Mutating an antibody Fv against a bacterial stress-response A/B barrel protein

The site on this bacterial stress-response A/B barrel domain-containing protein poses a problem of mixed chemistry. Its largely helical surface places leucines, a methionine and a low-lying stretch of alanines and glycine among lysines, arginines and glutamates. An antibody must cover the nonpolar parts while leaving the charges paired or in water.

Target sequence: MVRHVVMWRLKEDAGGKGRKEYAAMLAGELEGLGGLIPGILSIQAGVDHGCPGEGFDLVLVSDFPDWDALEAYQLHPEHERVRALVAGAAASRAVVDYQIS

Starting Fv: VH: QVQLVQSGAEVKKPGSSVKVSCKASGGSLEKYVVGWVRQAPGQGLEWVGSVIALLDLTNYARKFQGRVTITADKSSNIAYMELTSLRFEDTAVYYCARTTAGDGKIRRGGSGIIYVVWGQGTTVTVSS VL: QSALTQPPSASGSPGQSVTISCTGTYNDDDDENDISWYQQHAGKVPKLMIFEDSKRLSGVPDRFSGSKSGNTASLTVSGLQAEDEADYYCSSFIYEDQAVVFGGGTKLTVL

In silico complex, binder last:
């Protein structure tokens, strides 16, 4: 089993929505991939609770049967749609992928 | 099958404003990144800015900061770019463009915004 | 701000290969800056050809290939055909700025 963890620091928004608001919207889009992409064992996105200016704002934690399933997920057309939304809102990104069984 | 159709050509005086529209048909703008790219006569492509309608989030090239406003109306499926305090050097074709769902080939760790669907362009001429 | 530098022109005869370079010059020492390539025929809208340095968009002929080494990306057009005569732009996304940048463009002439 493979675990895929991604964290983003989001752009400070000058518009009507704050960083936590659009982080929650992006979390919804990320979790929605569970219903659109086959082969995901679990998918969960979280908005950071923490203090302003510290760490990251949004996390994705997802599990796959194997490395091929993770690759298929990352190649899926809906993944690219959501990836582009997050890329347009993110200031930085960190990723860790590892085997857990 | 999404198509982007832009408003017609405009002739403007220096110091005035222009608002170009970009309407999507056969697909949505809401959950995609919509960008604006211009091209002056005989010159290259220049990114102006973008909007993500879902998030009400905009990004502008530094050159245009303070003169450009990019908006999107989710219900009408129309994005807009407004450029104020027009100068002669703002004479260009203005394109809207949108991201799309992928074609099944993306590397892990890949980043960036790619514009796959393009409008036909709107010629803006700034002339006294 | 990042800048992408392209040669202003390139040329080749039908059937030959031509390579167009794209070099990052503004603090672009990051191997994670993906390069895209757009083709634009005279009087037409731009068309995405290559993304993520080397991946062809569906429908793009395999005689178009992309690569990247260090801060220089390359678009190679093999088996050059008359219809390949166009302007070619490299592009990158600058993550810290959430900005798209384009190279200055290369006019490819088929002799």
């Amino acid at each position: 089993m493979v675990r895929h963890v991604v964290m983003w620091r989001l752009k400070e928004d000058a518009g009507g929505k704050g960083r936590k608001e659009y982080a929650a919207m992006l979390a919804g889009e990320l979790e929605g991939l569970g219903g659109l992409i086959p082969g995901i064992l679990s998918i969960q996105a979280g908005v950071d609770h923490g203090c302003p200016g510290e760490g990251f704002d949004l996390v994705l934690v997802s599990d796959f049967p194997d490395w091929d399933a993770l690759e298929a997920y990352q190649l899926h057309p809906e993944h690219e749609r959501v990836r582009a939304l997050v890329a347009g809102a993110a200031a930085s990104r960190a990723v860790v992928d590892y085997q857990i069984s | 099958q999404v198509q982007l159709v832009q408003s017609g050509a405009e002739v403007k005086k220096p110091g005035s404003s222009v608002k170009v529209s970009c309407k999507a048909s056969g697909g949505s703008l809401e959950k995609y990144v919509v960008g604006w790219v211009r091209q002056a006569p005989g010159q290259g492509l220049e990114w102006v800015g973008s909007v993500i309608a879902l998030l009400d989030l905009t990004n502008y090239a530094r050159k245009f900061q303070g003169r450009v406003t990019i908006t999107a109306d989710k219900s009408s499926n129309i994005a807009y770019m407004e450029l104020t305090s027009l100068r002669f050097e703002d004479t260009a074709v203005y394109y809207c463009a949108r991201t799309t769902a992928g074609d099944g080939k993306i590397r892990r760790g890949g980043s960036g915004i790619i514009y796959v669907v393009w409008g036909q362009g709107t010629t803006v001429t700034v002339s006294s | 701000q990042s800048a992408l530098t392209q040669p202003p022109s390139a040329s080749g005869s039908p059937g030959q290969s031509v390579t167009i370079s794209c070099t990052g010059t503004y603090n672009d020492d990051d191997d994670e800056n993906d390069i895209s390539w757009y083709q634009q025929h005279a009087g037409k809208v731009p068309k995405l050809m290559i993304f993520e340095d080397s991946k062809r968009l569906s429908g793009v002929p395999d005689r178009f290939s992309g690569s990247k080494s260090g801060n220089t990306a390359s678009l190679t057009v093999s088996g050059l055909q008359a219809e390949d005569e166009a302007d070619y732009y490299c592009s990158s996304f600058i993550y810290e700025d959430q900005a798209v940048v384009f190279g200055g463009g290369t006019k490819l002439t088929v002799l």

Numbering runs sequentially along each chain and follows no antibody scheme. All structures were modelled, and every binding effect was predicted by evaluating those models rather than measured.

In the starting model, heavy-chain CDR-H2 lay against target Y22, M25, L26 and L85, and CDR-H3 reached across target Q74 to A84. Light-chain CDR-L3 met target K11, A87 and A90. Each design was built on and compared with the baseline, the best design up to that point.

1. Heavy-chain G102L/G112W replaced glycines whose backbones hydrogen-bonded to target P77 and R83, respectively. The design underperformed the starting Fv in silico and was dropped. W112 rested against target R83 and R93, but both glycine hydrogen bonds disappeared, and heavy-chain T99 and I113 left target A84. The added bulk probably reshaped the loop at a cost that its new contacts did not repay.

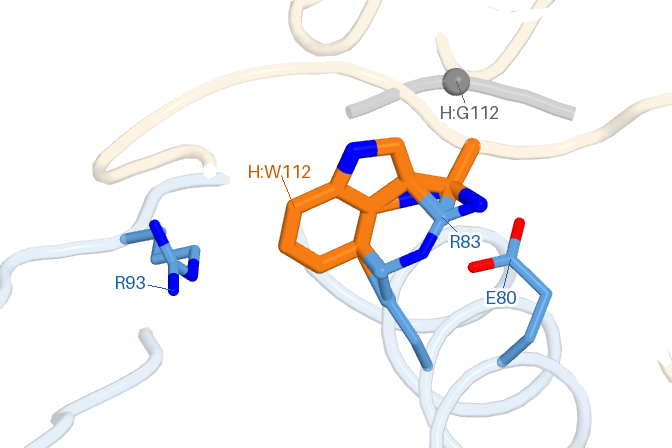
Heavy-chain G112W beside target E80, R83 and R93, with the old residue in gray, the new one in orange and the target in blue. In every panel, a dashed line is a polar contact in that particular model; some don't hold up in repeat predictions, and the text doesn't count them.

2. Heavy-chain I106M and light-chain Q98L altered an isoleucine lying on target L75 and R83, and a glutamine that touched target K11 and hydrogen-bonded to the A90 backbone. Predicted affinity was higher, and this became the baseline. M106 met target E80, while heavy-chain R107 took over target L75. L98 contacted target K11 and A89, where leucine plausibly suited the lysine's carbon stem and the alanine's methyl group. Neither mutation was tested alone.

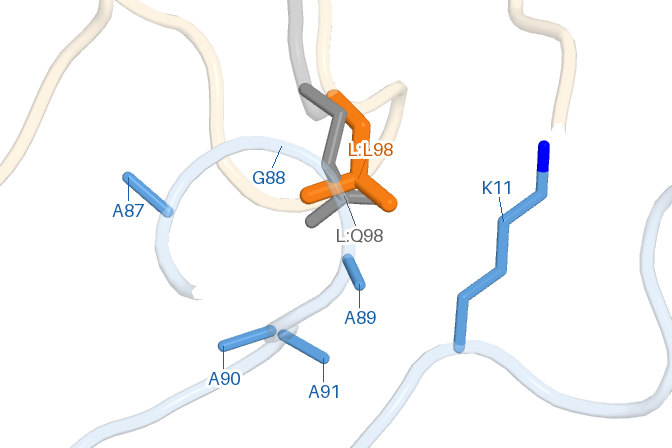
Light-chain Q98L with target K11 and A87 through A91.

3. Heavy-chain R108V/S111G changed residues that only grazed target Q74 and R83, respectively. The pair was predicted to be damaging and was not kept. V108 found no stable partner, G111 still grazed target R83, and heavy-chain G102, M106 and R107 lost their contacts with target P77, E80 and L75. The harm may therefore have come through a change in loop shape.

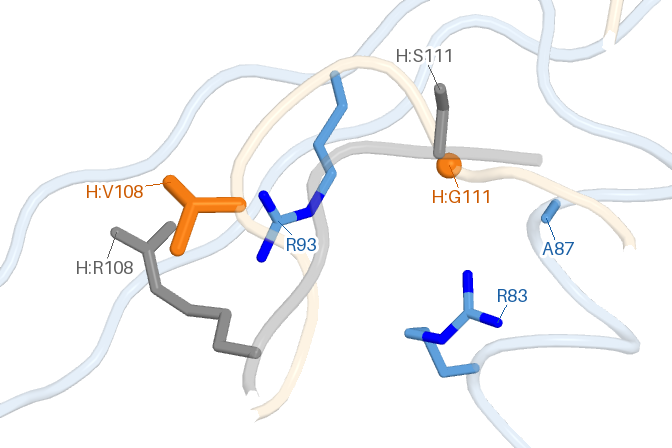
Heavy-chain R108V/S111G near target R83, A87 and R93, with the earlier binder superimposed on the new pose.

4. Heavy-chain I52Q/L54N/G102N put amides where I52 had covered target L85 and G88, L54 had covered target M25 and E29, and G102 had bonded to the target P77 backbone. Predicted affinity was far lower, so the baseline stood. The antibody could not be placed reliably, leaving no new contacts to interpret. Polar groups on a largely hydrophobic patch were a plausible cause, as was the loss of the glycine.

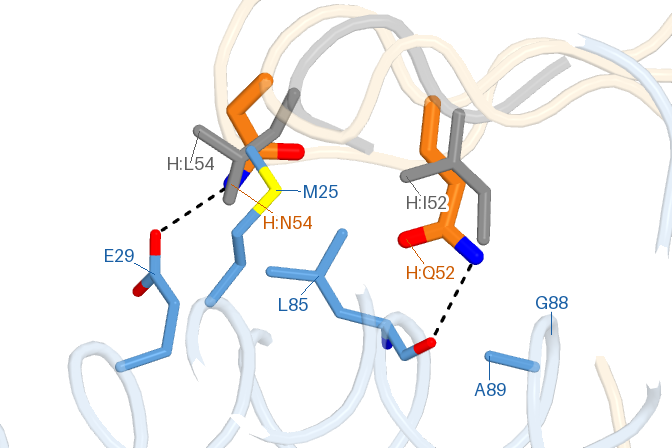
Heavy-chain I52Q/L54N with target M25, E29, L85 and G88.

5. Heavy-chain G104D/R108P came with the light-chain reversion L98Q. G104 had brushed target L75 and P77, R108 had brushed target Q74, and L98 had rested on target K11 and A89. The design underperformed in silico and was discarded. D104 had no lasting contact, P108 met target E80, and Q98 regained its bond to target A90. Heavy-chain G102 lost its bond to target P77, perhaps because the loop had become more constrained.

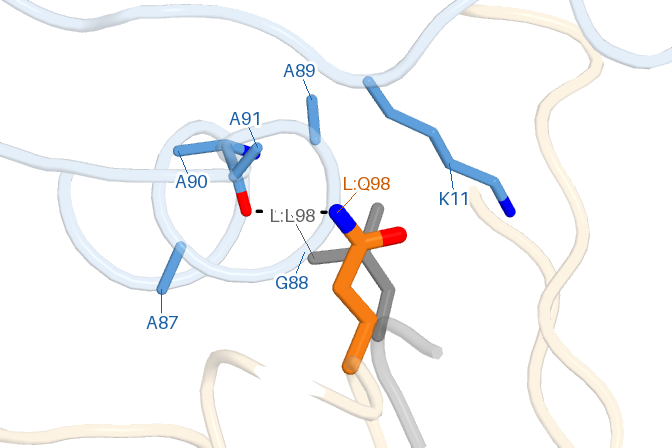
Light-chain L98Q beside target K11, A89 and A90.

6. Heavy-chain R107K and light-chain Y95L replaced residues touching target L75 and A91, respectively. Together they were predicted to be advantageous, and both entered the baseline. K107 kept the positive charge and lay along target Q74 as well as L75, whereas L95 only skimmed target A90 and A91. The slimmer lysine may have fitted the helix better, although its effect could not be separated from that of the leucine.

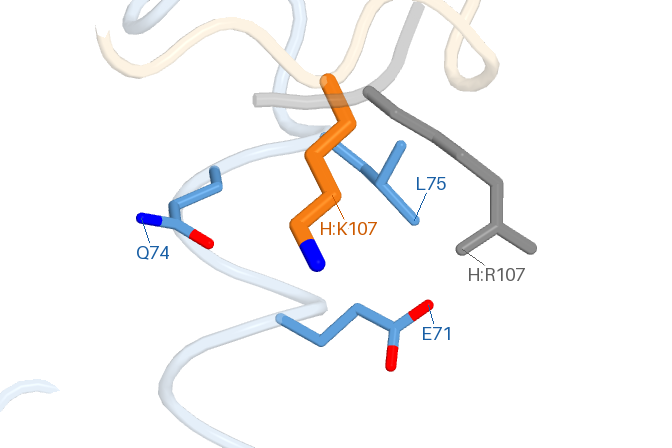
Heavy-chain R107K with target E71, Q74 and L75.

7. Heavy-chain I52T/L55R/S111G changed I52 on target G88, L55 on target Y22, M25 and L26, and S111 at the fringe of target R83 and A87. The design underperformed by a wide margin in silico and was dropped. Modelling gave no dependable arrangement of the complex. Arginine was a likely offender, since burying a charge among nonpolar side chains strips it of water without offering a partner.

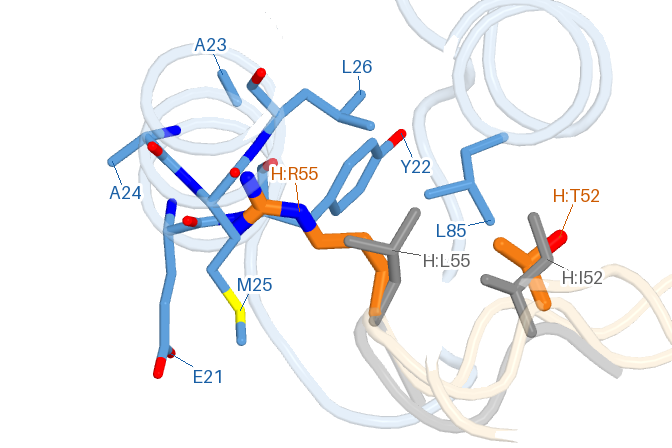
Heavy-chain I52T/L55R overlaid on the earlier pose, near target Y22, M25, L26 and L85.

8. Heavy-chain R108V/G109T was combined with light-chain K55N. In this baseline R108 pressed against the like-charged target R83, the G109 backbone bonded to target R93, and K55 had no regular partner. Predicted affinity was higher, and all three mutations were carried forward. V108 nestled against target E80 and R83, T109 kept the backbone bond, and N55 stayed out of contact. Relief of charge repulsion was a reasonable explanation. However, R108V had also been part of design 3, so any benefit apparently depended on the accompanying residues.

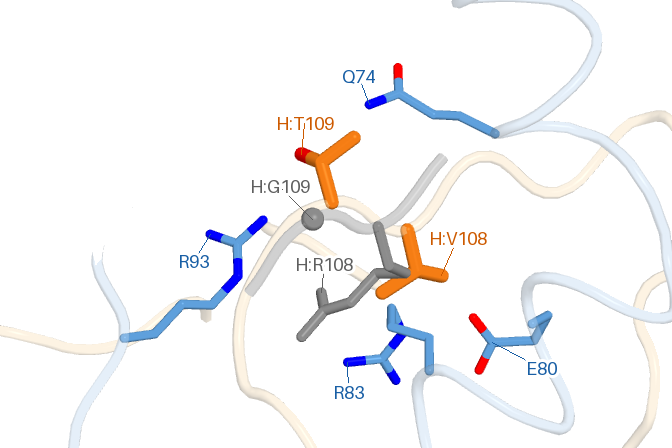
Heavy-chain R108V/G109T among target Q74, E80, R83 and R93.

9. Heavy-chain K31E/L55Y/K107M affected the K31 salt bridge to target E29, the L55 contact with target Y22, M25 and L26, and the K107 contact with target E71, Q74 and L75. The set was predicted to be severely damaging and was rejected. No trustworthy pose emerged. Charge reversal beside target E29 could have caused repulsion, tyrosine could have crowded the leucine's site, and methionine offered no charge to complement target E71.

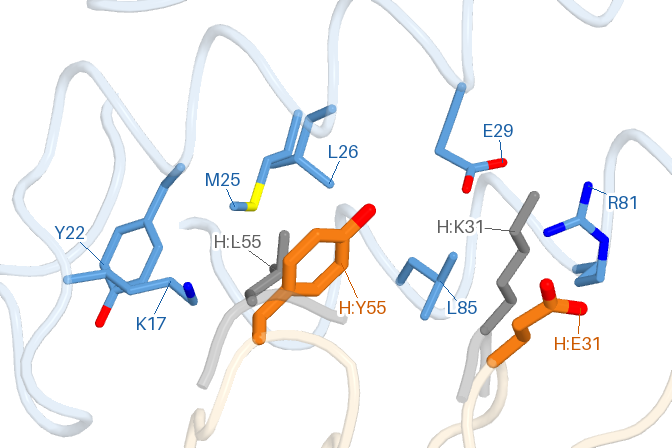
Heavy-chain K31E/L55Y with target Y22, M25, L26, E29 and R81.

10. Heavy-chain I52L accompanied light-chain L95D/L98D. I52 had touched target G88, L95 target A91, and L98 target K11, A89 and A90. Predicted affinity was much lower, and the baseline remained. L52 reached target L85, G88 and A89, but neither aspartate held a contact, and heavy-chain T58 and N59 lost their hydrogen bonds to target K11. Carboxylates probably suited the alanine-rich surface poorly, even with a lysine nearby.

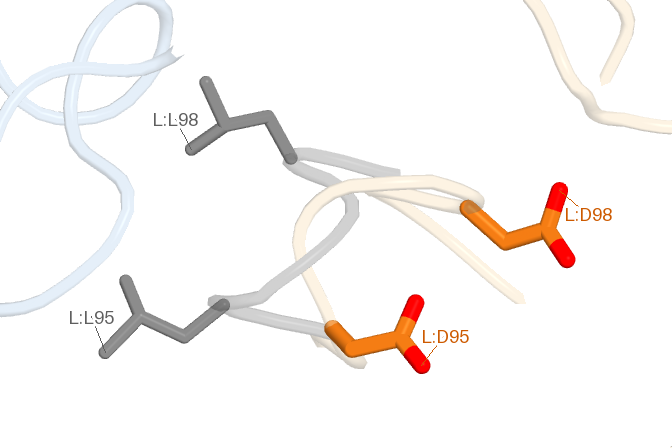
Light-chain L95D/L98D, with the earlier binder superimposed on the new pose and no target residue near enough to draw.

11. Heavy-chain V33E/D56E/V108S replaced a valine grazing target A84 and L85, an aspartate paired with target K17, and a valine against target E80 and R83. This design greatly underperformed in silico and was set aside. E56 preserved the salt bridge, and S108 hydrogen-bonded to target E80 and R83. E33 only brushed target G88, while heavy-chain I113 left target A84. An unpaired charge near nonpolar residues may have outweighed the new hydrogen bonds.

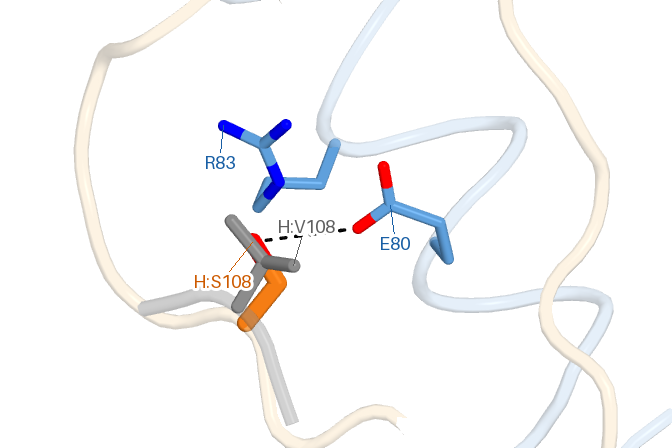
Heavy-chain V108S beside target E80 and R83.

12. Heavy-chain V108S/G110P changed the same valine on target E80 and R83, along with a glycine whose backbone bonded to target R83. The pair was predicted to be highly damaging and was not retained. Both new residues made only glancing contact, heavy-chain T109 lost its bond to target R93, and heavy-chain K107 left target E71. Proline restricts backbone angles and lacks an amide hydrogen, so it may have distorted this segment, though serine could also have contributed.

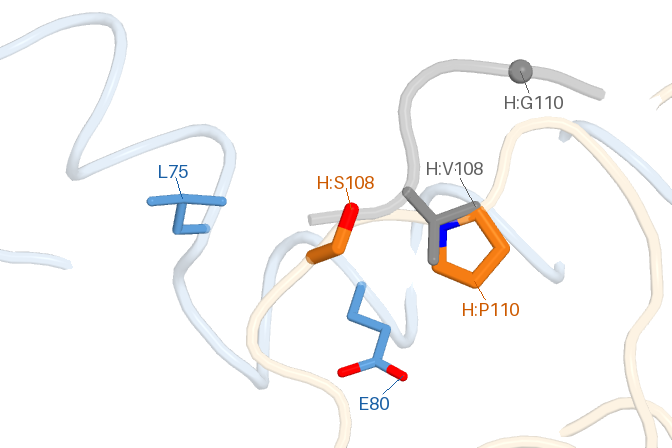
Heavy-chain V108S/G110P near target L75 and E80, with the earlier binder overlaid on the new pose.

13. Light-chain L95V/L98F exchanged the leucine on target A91 and the one on target K11, A89 and A90. The mutations were predicted to be tolerated, with no clear gain, so the baseline was kept. V95 still touched target A91, and F98 added that residue to the leucine's contacts, while heavy-chain N59 lost its packing against target K11. This surface seemed to accept nonpolar side chains of different sizes.

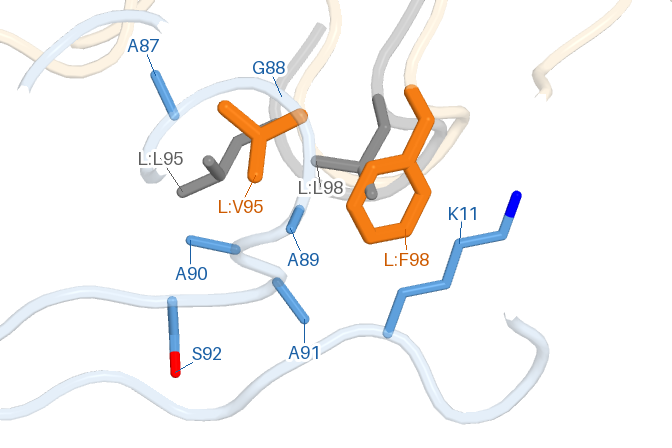
Light-chain L95V/L98F with target K11 and A87 through S92.

14. Heavy-chain D56P/G102A replaced the salt-bridge partner of target K17 and the glycine bonded to target P77. Predicted affinity was lower, and neither mutation was adopted. P56 made a backbone hydrogen bond to target Y22, but the salt bridge was gone, A102 had no persistent contact, and heavy-chain T58 lost its bond to target K11. Extra packing on target E80, A84 and L85 apparently did not compensate.

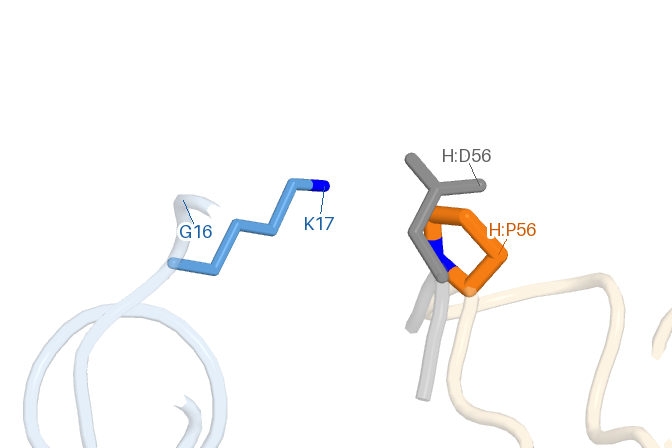
Heavy-chain D56P beside target G16 and K17.

15. Heavy-chain I52L/K105P altered an isoleucine on target G88 and a lysine that scarcely reached target L75. The design underperformed in silico, leaving the baseline unchanged. L52 moved onto target L85, and P105 settled against target L75. However, heavy-chain L54, D56 and A101 lost their packing against target M25, K17 and P77, respectively. The new local contacts may have come at the expense of neighbors in both loops.

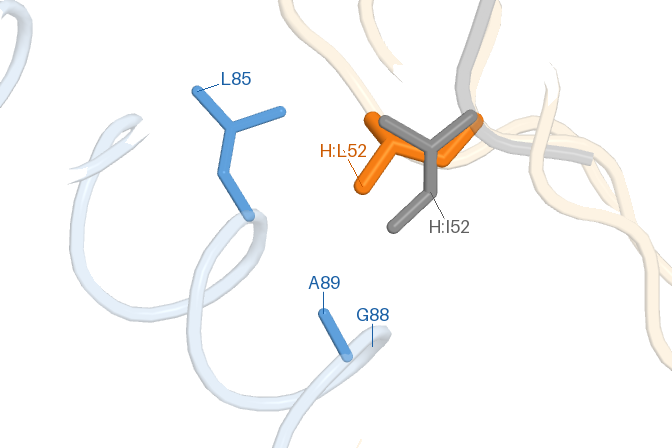
Heavy-chain I52L with target L85, G88 and A89.

16. Heavy-chain Y32K/D56L/G104R changed a tyrosine against target R81, the aspartate paired with target K17, and a glycine skimming target L75 and P77. Predicted affinity was far lower, and the design was discarded. Its placement on the target was too uncertain to yield contacts. Judging from the baseline, lysine would have faced the like-charged target R81, and leucine could not have maintained the salt bridge.

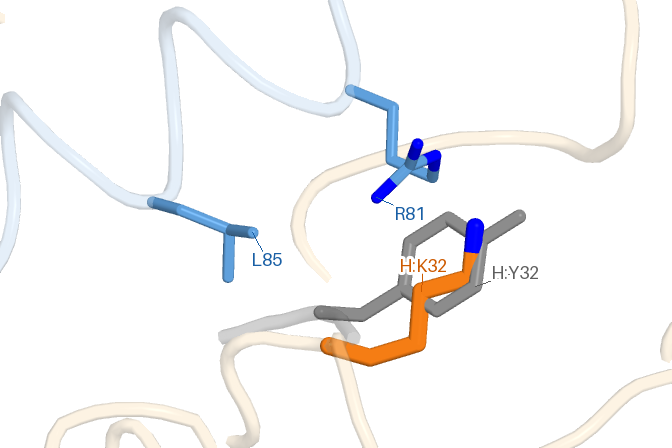
Heavy-chain Y32K superimposed on the earlier pose, beside target R81 and L85.

17. Heavy-chain K107S and light-chain L98F replaced the lysine spanning target E71, Q74 and L75 and the leucine on target K11, A89 and A90. The combination was predicted to be damaging and was dropped. F98 spread onto target G88 and A91 as well, but S107 retained only target L75. Since L98F had been tolerated in design 13, losing the lysine's reach and charge was the likelier cause.

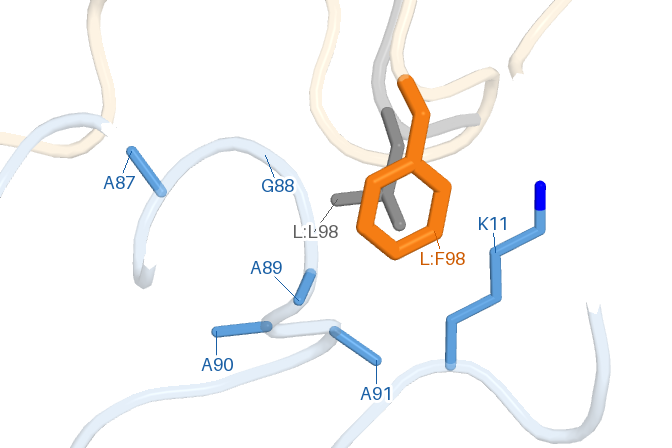
Light-chain L98F with target K11 and A87 through A91.

18. Heavy-chain L55V and light-chain L98N changed the leucine on target Y22, M25 and L26 and the one on target K11, A89 and A90. Predicted affinity was about the same, and the baseline was retained. V55 kept the same hydrophobic partners, while N98 hydrogen-bonded to the backbone of target A87, G88 and A90. A neutral amide may thus have made up for lost packing by using the exposed backbone.

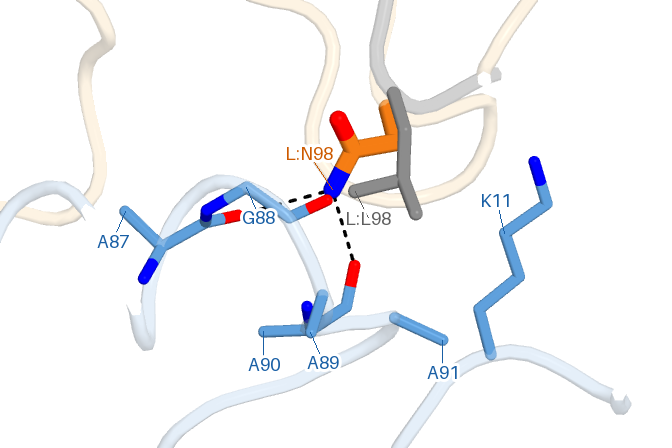
Light-chain L98N near target K11, A87, G88 and A90.

The best design overall was design 8, which far outperformed the starting Fv in silico and had a confidently modelled interface. It carried heavy-chain I106M/R107K/R108V/G109T and light-chain K55N/Y95L/Q98L.

Final Fv: VH: QVQLVQSGAEVKKPGSSVKVSCKASGGSLEKYVVGWVRQAPGQGLEWVGSVIALLDLTNYARKFQGRVTITADKSSNIAYMELTSLRFEDTAVYYCARTTAGDGKMKVTGSGIIYVVWGQGTTVTVSS VL: QSALTQPPSASGSPGQSVTISCTGTYNDDDDENDISWYQQHAGKVPKLMIFEDSNRLSGVPDRFSGSKSGNTASLTVSGLQAEDEADYYCSSFILEDLAVVFGGGTKLTVL

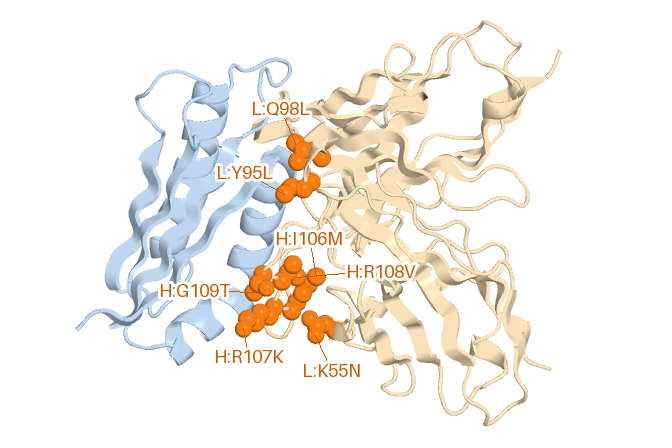
The whole final complex, with the target in pale blue, the antibody in pale orange and the side chains that differ from the start as orange spheres.

Against this target, the predictions favored nonpolar contacts bordered by matched charges, although every preference was inferred from mutations made in groups. Heavy-chain I52, L54 and L55 supplied aliphatic side chains for the surface around target Y22, M25, L26 and G88, with valine tolerated at position 55. Around them, the favored designs kept heavy-chain K31 opposite target E29, D56 opposite target K17, Y32 against target R81, and T58 and N59 bonded to target K11.

In heavy-chain CDR-H3, the predictions favored methionine at 106 against target E80, lysine at 107 along target E71, Q74 and L75, and, in that setting, an uncharged valine at 108 beside target R83. They also favored glycines at 102, 110 and 112, whose backbones bonded to target P77 or R83, together with the backbone bond from 109 to target R93. Light-chain positions 95 and 98 were suited by nonpolar side chains over the target's alanines, with asparagine an alternative at 98.

The predictions argued against charged or polar residues on the CDR-H2 hydrophobic contacts, acids facing the alanine-rich stretch, broken salt bridges, and prolines or replacements of those three glycines in CDR-H3.